Y36, a tyrosine on a helix of the target, a DUF5133 domain-containing protein, offers its aromatic ring to the strands of an 81-residue minibinder. The site also includes the acidic E11, E32 and D33 and the nonpolar V8, L12 and V40. All structures and binding effects here are computed, not measured.

Target sequence, possibly one domain of the protein: MLMAHPAVLEELLRRYEELRTRHGEAAARQLEDVSYTLCVSTGTRDIAAALTVARDQLRRSAPRRDDVVSA

Starting binder: SPIRRATARLRLDGETFPITVEVEDDGPPMMEYREITLKSGKIRNVYYAYRPEGDTVRMVFTIVDENNRMLSTPRQDPPLQ

## Variant 1: V60→M

Q: The binder's V60, on strand 5, rests against target D33 and Y36. What does V60→M do?

A: It is expected to reduce affinity greatly. No reliable bound arrangement emerges, perhaps because methionine is too long for the space.

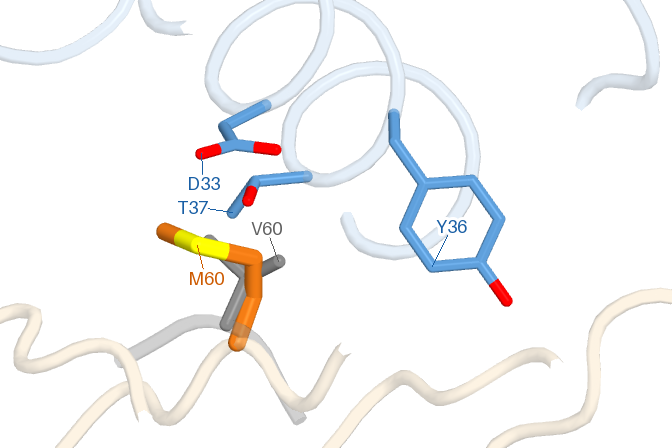
V60→M near target D33, Y36 and T37, with the old side chain gray, the new one orange and target residues blue. Each close-up shows one of several predicted models, with close polar atoms joined by dashes; the discussion ignores those that don't recur across predictions.

## Variant 2: N68→F

Q: On binder strand 6, N68 touches target A7. How does N68→F fare?

A: It is predicted to bind more tightly and becomes the best design so far. The ring keeps A7 and adds target H5 and V8, probably burying more nonpolar surface.

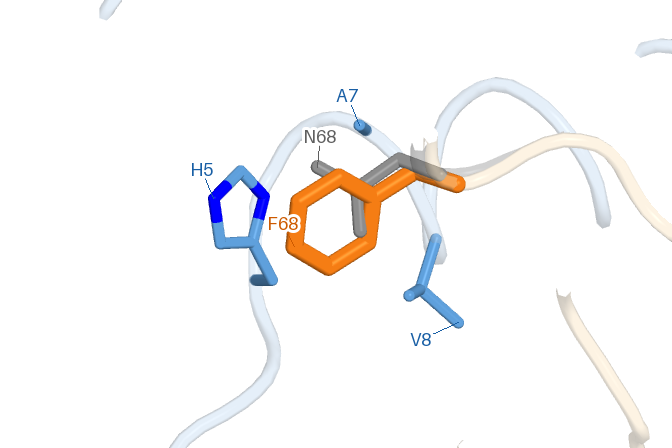
N68→F beside target H5, A7 and V8.

## Variant 3: F68→V

Q: Binder F68 now covers target H5, A7 and V8. What follows from F68→V?

A: The predicted effect is strongly negative, so F68 stays. The binder has no dependable placement. Valine may lack the ring's reach, though size cannot be everything, since the small asparagine allowed a defined interface.

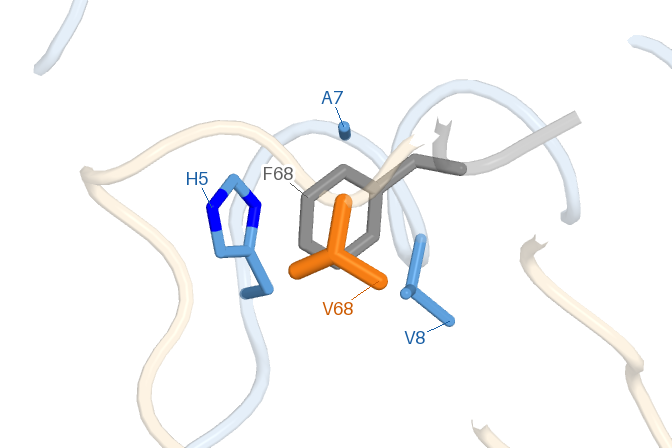
F68→V laid onto the earlier pose, with target H5, A7 and V8.

## Variant 4: R75→H

Q: R75, in a binder loop, lies against target D33 and forms a salt bridge with it. What about R75→H?

A: This variant underperforms in silico. Histidine touches target R29 and D33 and hydrogen-bonds to D33, but a mostly neutral ring probably cannot replace the charge pairing.

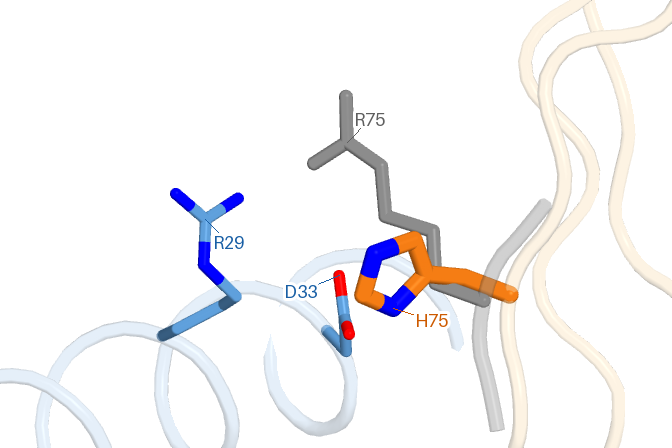
R75→H with target R29 and D33.

## Variant 5: M70→L

Q: Binder M70, on strand 6, contacts target E11, L12 and R15, with a backbone hydrogen bond to E11. How does M70→L compare?

A: It is expected to enhance affinity and is carried forward with F68. Leucine keeps the E11 and R15 interactions, while binder T62 takes over the contact with L12. The more compact side chain may let neighbouring strands settle better.

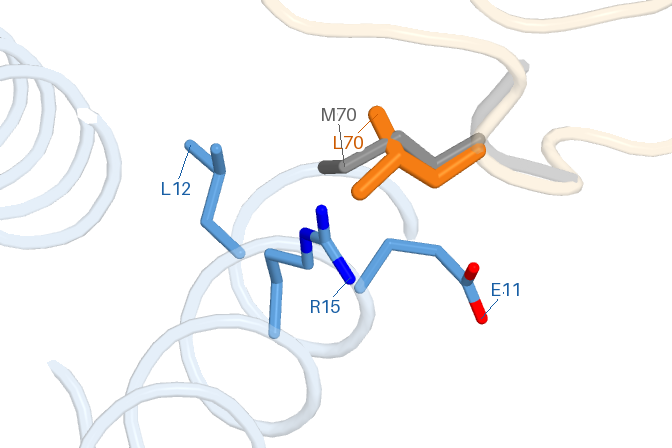
M70→L among target E11, L12 and R15.

## Variant 6: M30→V

Q: On binder strand 3, M30 only grazes target V40. What is the effect of M30→V?

A: Predicted binding is about the same, and M30 stays. Valine is equally peripheral, which probably explains the similarity.

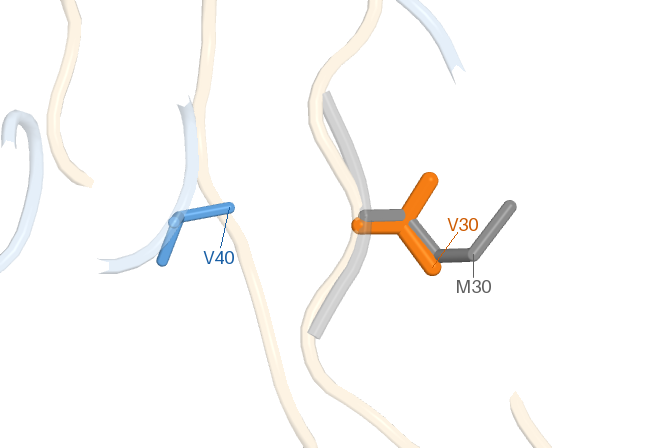
M30→V near target V40.

## Variant 7: R75→F

Q: The binder's loop residue R75 pairs with target D33. What happens with R75→F?

A: The mutation is predicted to weaken binding sharply. Phenylalanine finds no lasting contact, and binder L70 loses its hydrogen bond to target E11 and its contact with R15. Removing the salt bridge seems to loosen the wider interface.

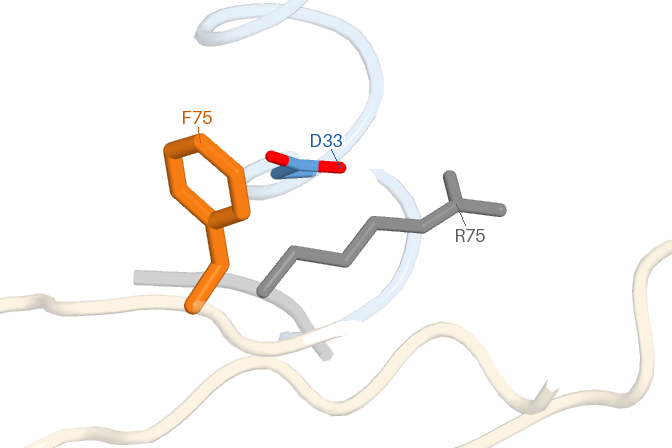
R75→F beside target D33.

## Variant 8: R58→E

Q: Binder R58, on strand 5, forms salt bridges with target E32 and D33 and leans on Y36. What does R58→E do?

A: The predicted effect is negative. Glutamate hydrogen-bonds to Y36, but the salt bridges vanish and the binder shifts, plausibly because like charges repel. Binder P29 moves from target V40 to G43, A49 exchanges Y36 for S41, and R51 gains V40 but loses its backbone hydrogen bond to Y36.

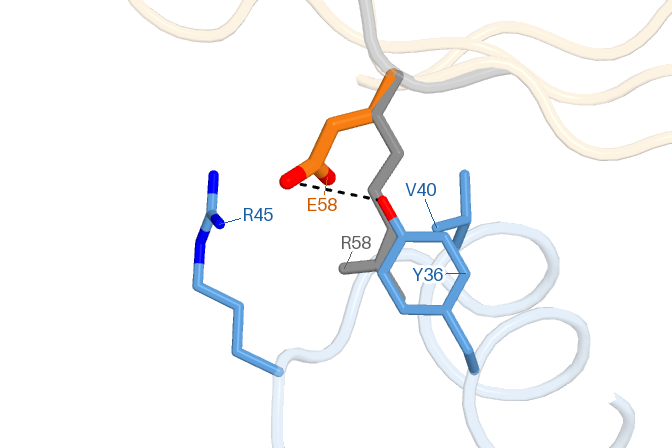
R58→E with target Y36, V40 and R45, the old binder laid onto the new pose.

## Variant 9: M30→I

Q: Binder M30 sits at the fringe of target V40. How does M30→I fare?

A: Expected affinity is essentially unchanged, and the mutation is not kept. Isoleucine also just brushes V40, apparently burying little surface.

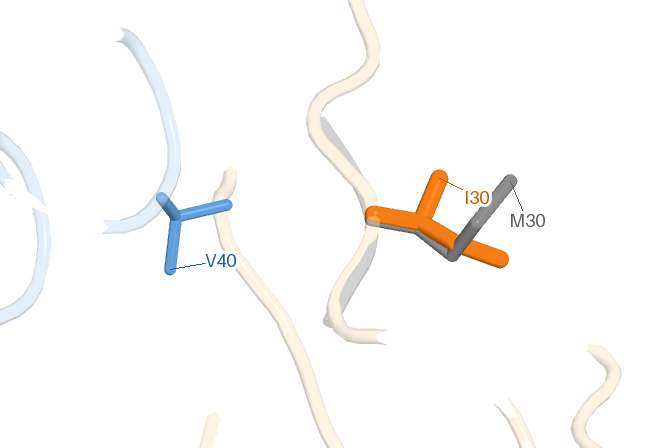
M30→I next to target V40.

## Variant 10: V60→L

Q: Binder V60 lies against target D33 and Y36. What comes of V60→L?

A: This variant is predicted to bind far more weakly. Leucine touches the same residues, but binder R58 loses its salt bridge to D33, and L70 its hydrogen bond to target E11. The extra bulk may wedge the surfaces apart.

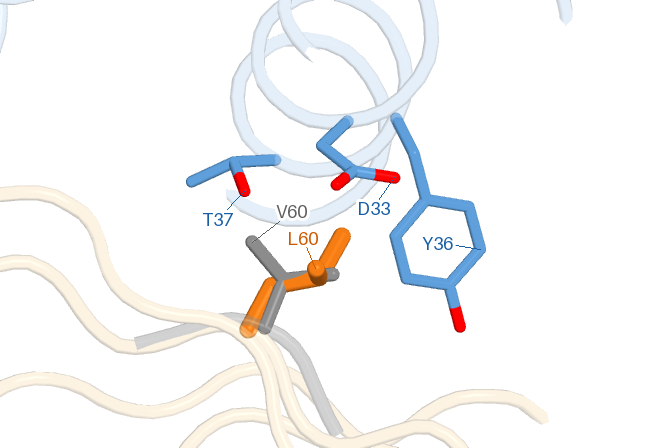
V60→L with target D33, Y36 and T37.

## Variant 11: R69→K

Q: R69, on binder strand 6, has only glancing contact with target E11. What about R69→K?

A: The predicted effect is neutral, so R69 remains. Lysine preserves both the charge and the marginal contact, so the target probably meets much the same surface.

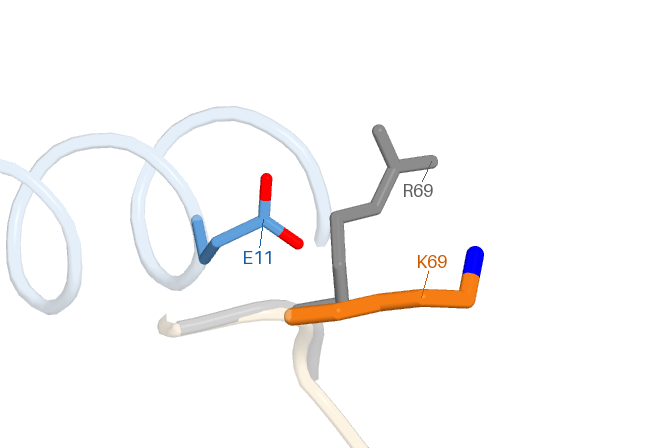
R69→K near target E11.

## Variant 12: R58→I

Q: Binder R58 bridges to target E32 and D33 while touching Y36. How does R58→I compare?

A: It underperforms by a wide margin in silico. Isoleucine holds no stable contact with the target, presumably lacking both the length and the charge to engage the acidic pair.

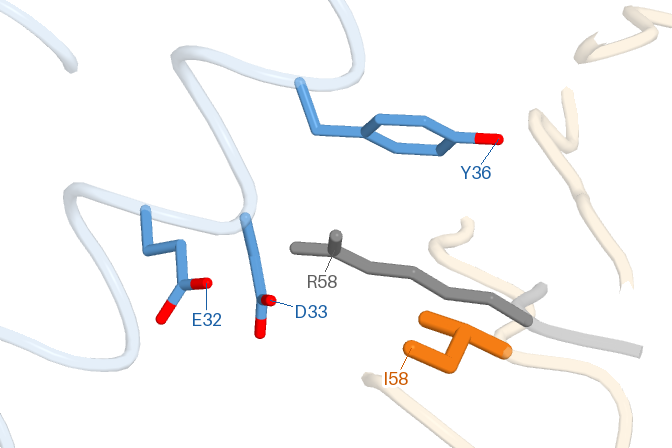
R58→I with target E32, D33 and Y36.

## Variant 13: V60→F

Q: From binder strand 5, V60 meets target D33 and Y36. What is the effect of V60→F?

A: A large drop in affinity is expected. No convincing complex is modelled. Methionine, leucine and phenylalanine are all bigger than valine, which suggests a tight limit on space.

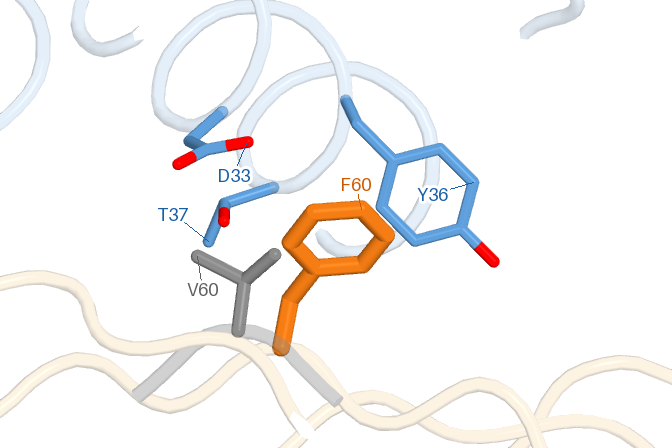
V60→F beside target D33, Y36 and T37.

## Variant 14: T73→L

Q: T73, in a binder loop, only skims target V34. What does T73→L do?

A: It is predicted to strengthen binding and joins F68 and L70 in the best design so far. Leucine nestles against target D33 and V34, likely turning a loose edge into useful nonpolar packing.

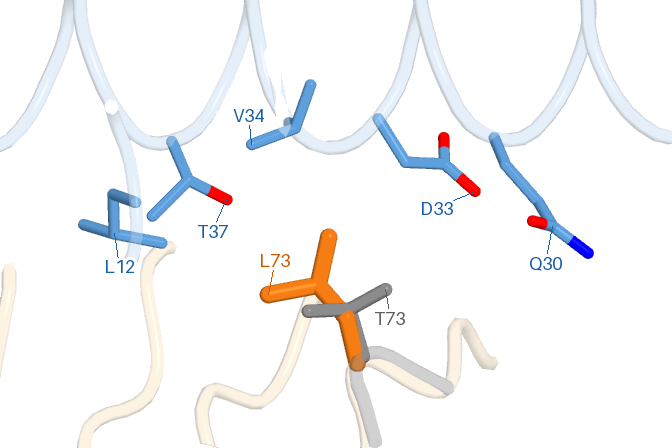
T73→L among target L12, Q30, D33, V34 and T37.

## Variant 15: R51→Y

Q: On binder strand 4, R51 rests on target Y36 and makes a backbone hydrogen bond to it. How does R51→Y fare?

A: The predicted effect is strongly negative. Tyrosine retains both interactions, and binder Y50 adds a backbone hydrogen bond to Y36, so the contacts do not explain the loss.

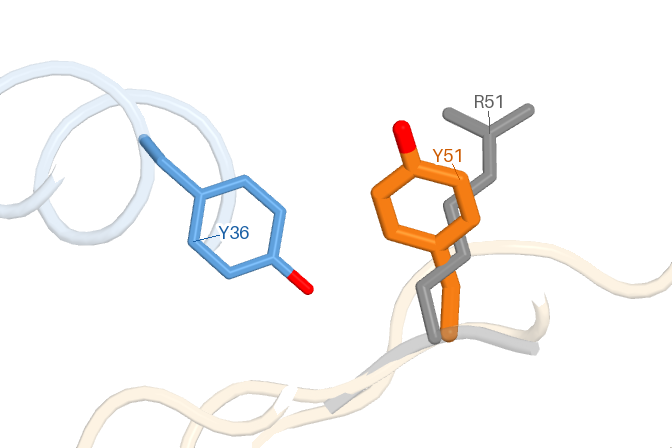
R51→Y next to target Y36.

## Variant 16: R58→V

Q: Binder R58 pairs with target E32 and D33, touches Y36 and now also has a backbone hydrogen bond to Y36. What follows from R58→V?

A: It is expected to reduce affinity. Valine makes no persistent contact, again pointing to the lost salt bridges. The contacts leave unclear why isoleucine costs more.

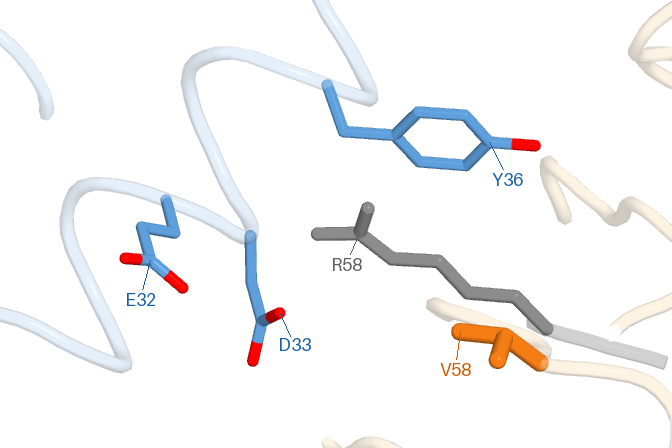
R58→V near target E32, D33 and Y36.

## Variant 17: L73→M

Q: The binder's loop residue L73 sits against target D33 and V34. What happens with L73→M?

A: The two perform about equally in silico, and L73 stays. Methionine keeps V34, gives up D33 and reaches target L12, R15 and T37. The cost of ordering a flexible side chain may offset its wider reach.

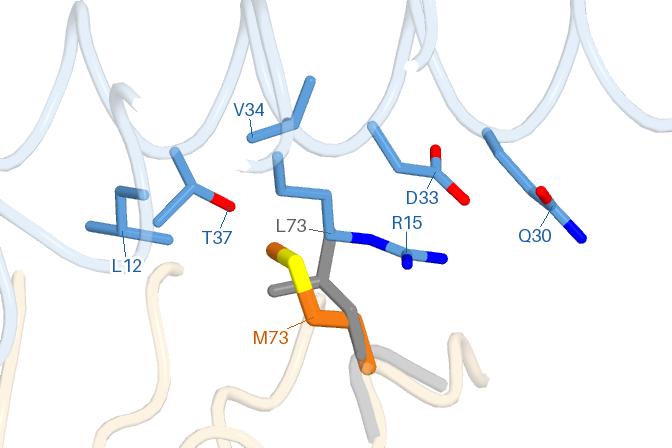
L73→M among target L12, R15, Q30, D33, V34 and T37.

## Variant 18: R75→E

Q: Binder R75 forms its salt bridge with target D33. How does R75→E compare?

A: It is predicted to bind much more weakly. Glutamate hardly meets D33, probably through charge repulsion. Elsewhere, binder Y47, T62 and F68 lose target V8, L12 and A7 respectively, while binder V64 gains V8 and L73 gains R15 and Q30.

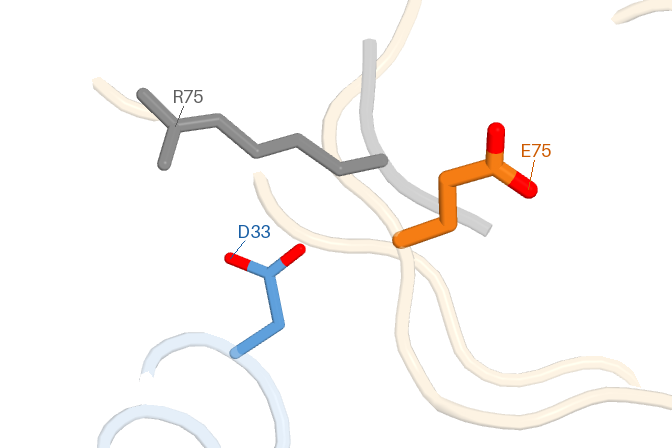
R75→E near target D33.

## The resulting design

Variant 14 is the best overall. It carries N68→F, M70→L and T73→L, has a confidently modelled interface and is predicted to bind far more tightly than the start.

Final binder: SPIRRATARLRLDGETFPITVEVEDDGPPMMEYREITLKSGKIRNVYYAYRPEGDTVRMVFTIVDENFRLLSLPRQDPPLQ

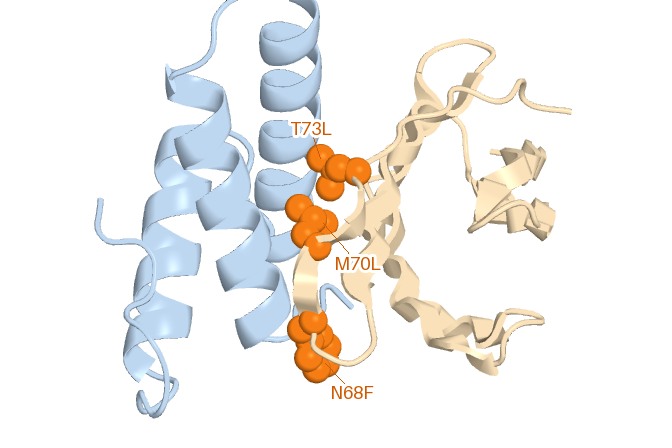
The final complex, with the target pale blue, the binder pale orange and the mutated side chains as orange spheres.

## What this target wants

The predictions favor arginine at binder position 58, facing target E32 and D33, and at 75, facing D33. Around target Y36, they favor a small valine at 60 and arginine over tyrosine at 51.

They also favor nonpolar side chains of suitable shape: phenylalanine at 68 against target H5, A7 and V8, leucine at 70 along E11 and R15, and leucine or methionine at 73 against V34. Binder P29, M31, Y47, A49 and T62 supply further packing but are untested, while the mutations tried at 30 and 69 matter little.

The changes to avoid, on these predictions, are extra bulk at 60, valine at 68, tyrosine at 51, and neutral or acidic replacements for the arginines at 58 and 75.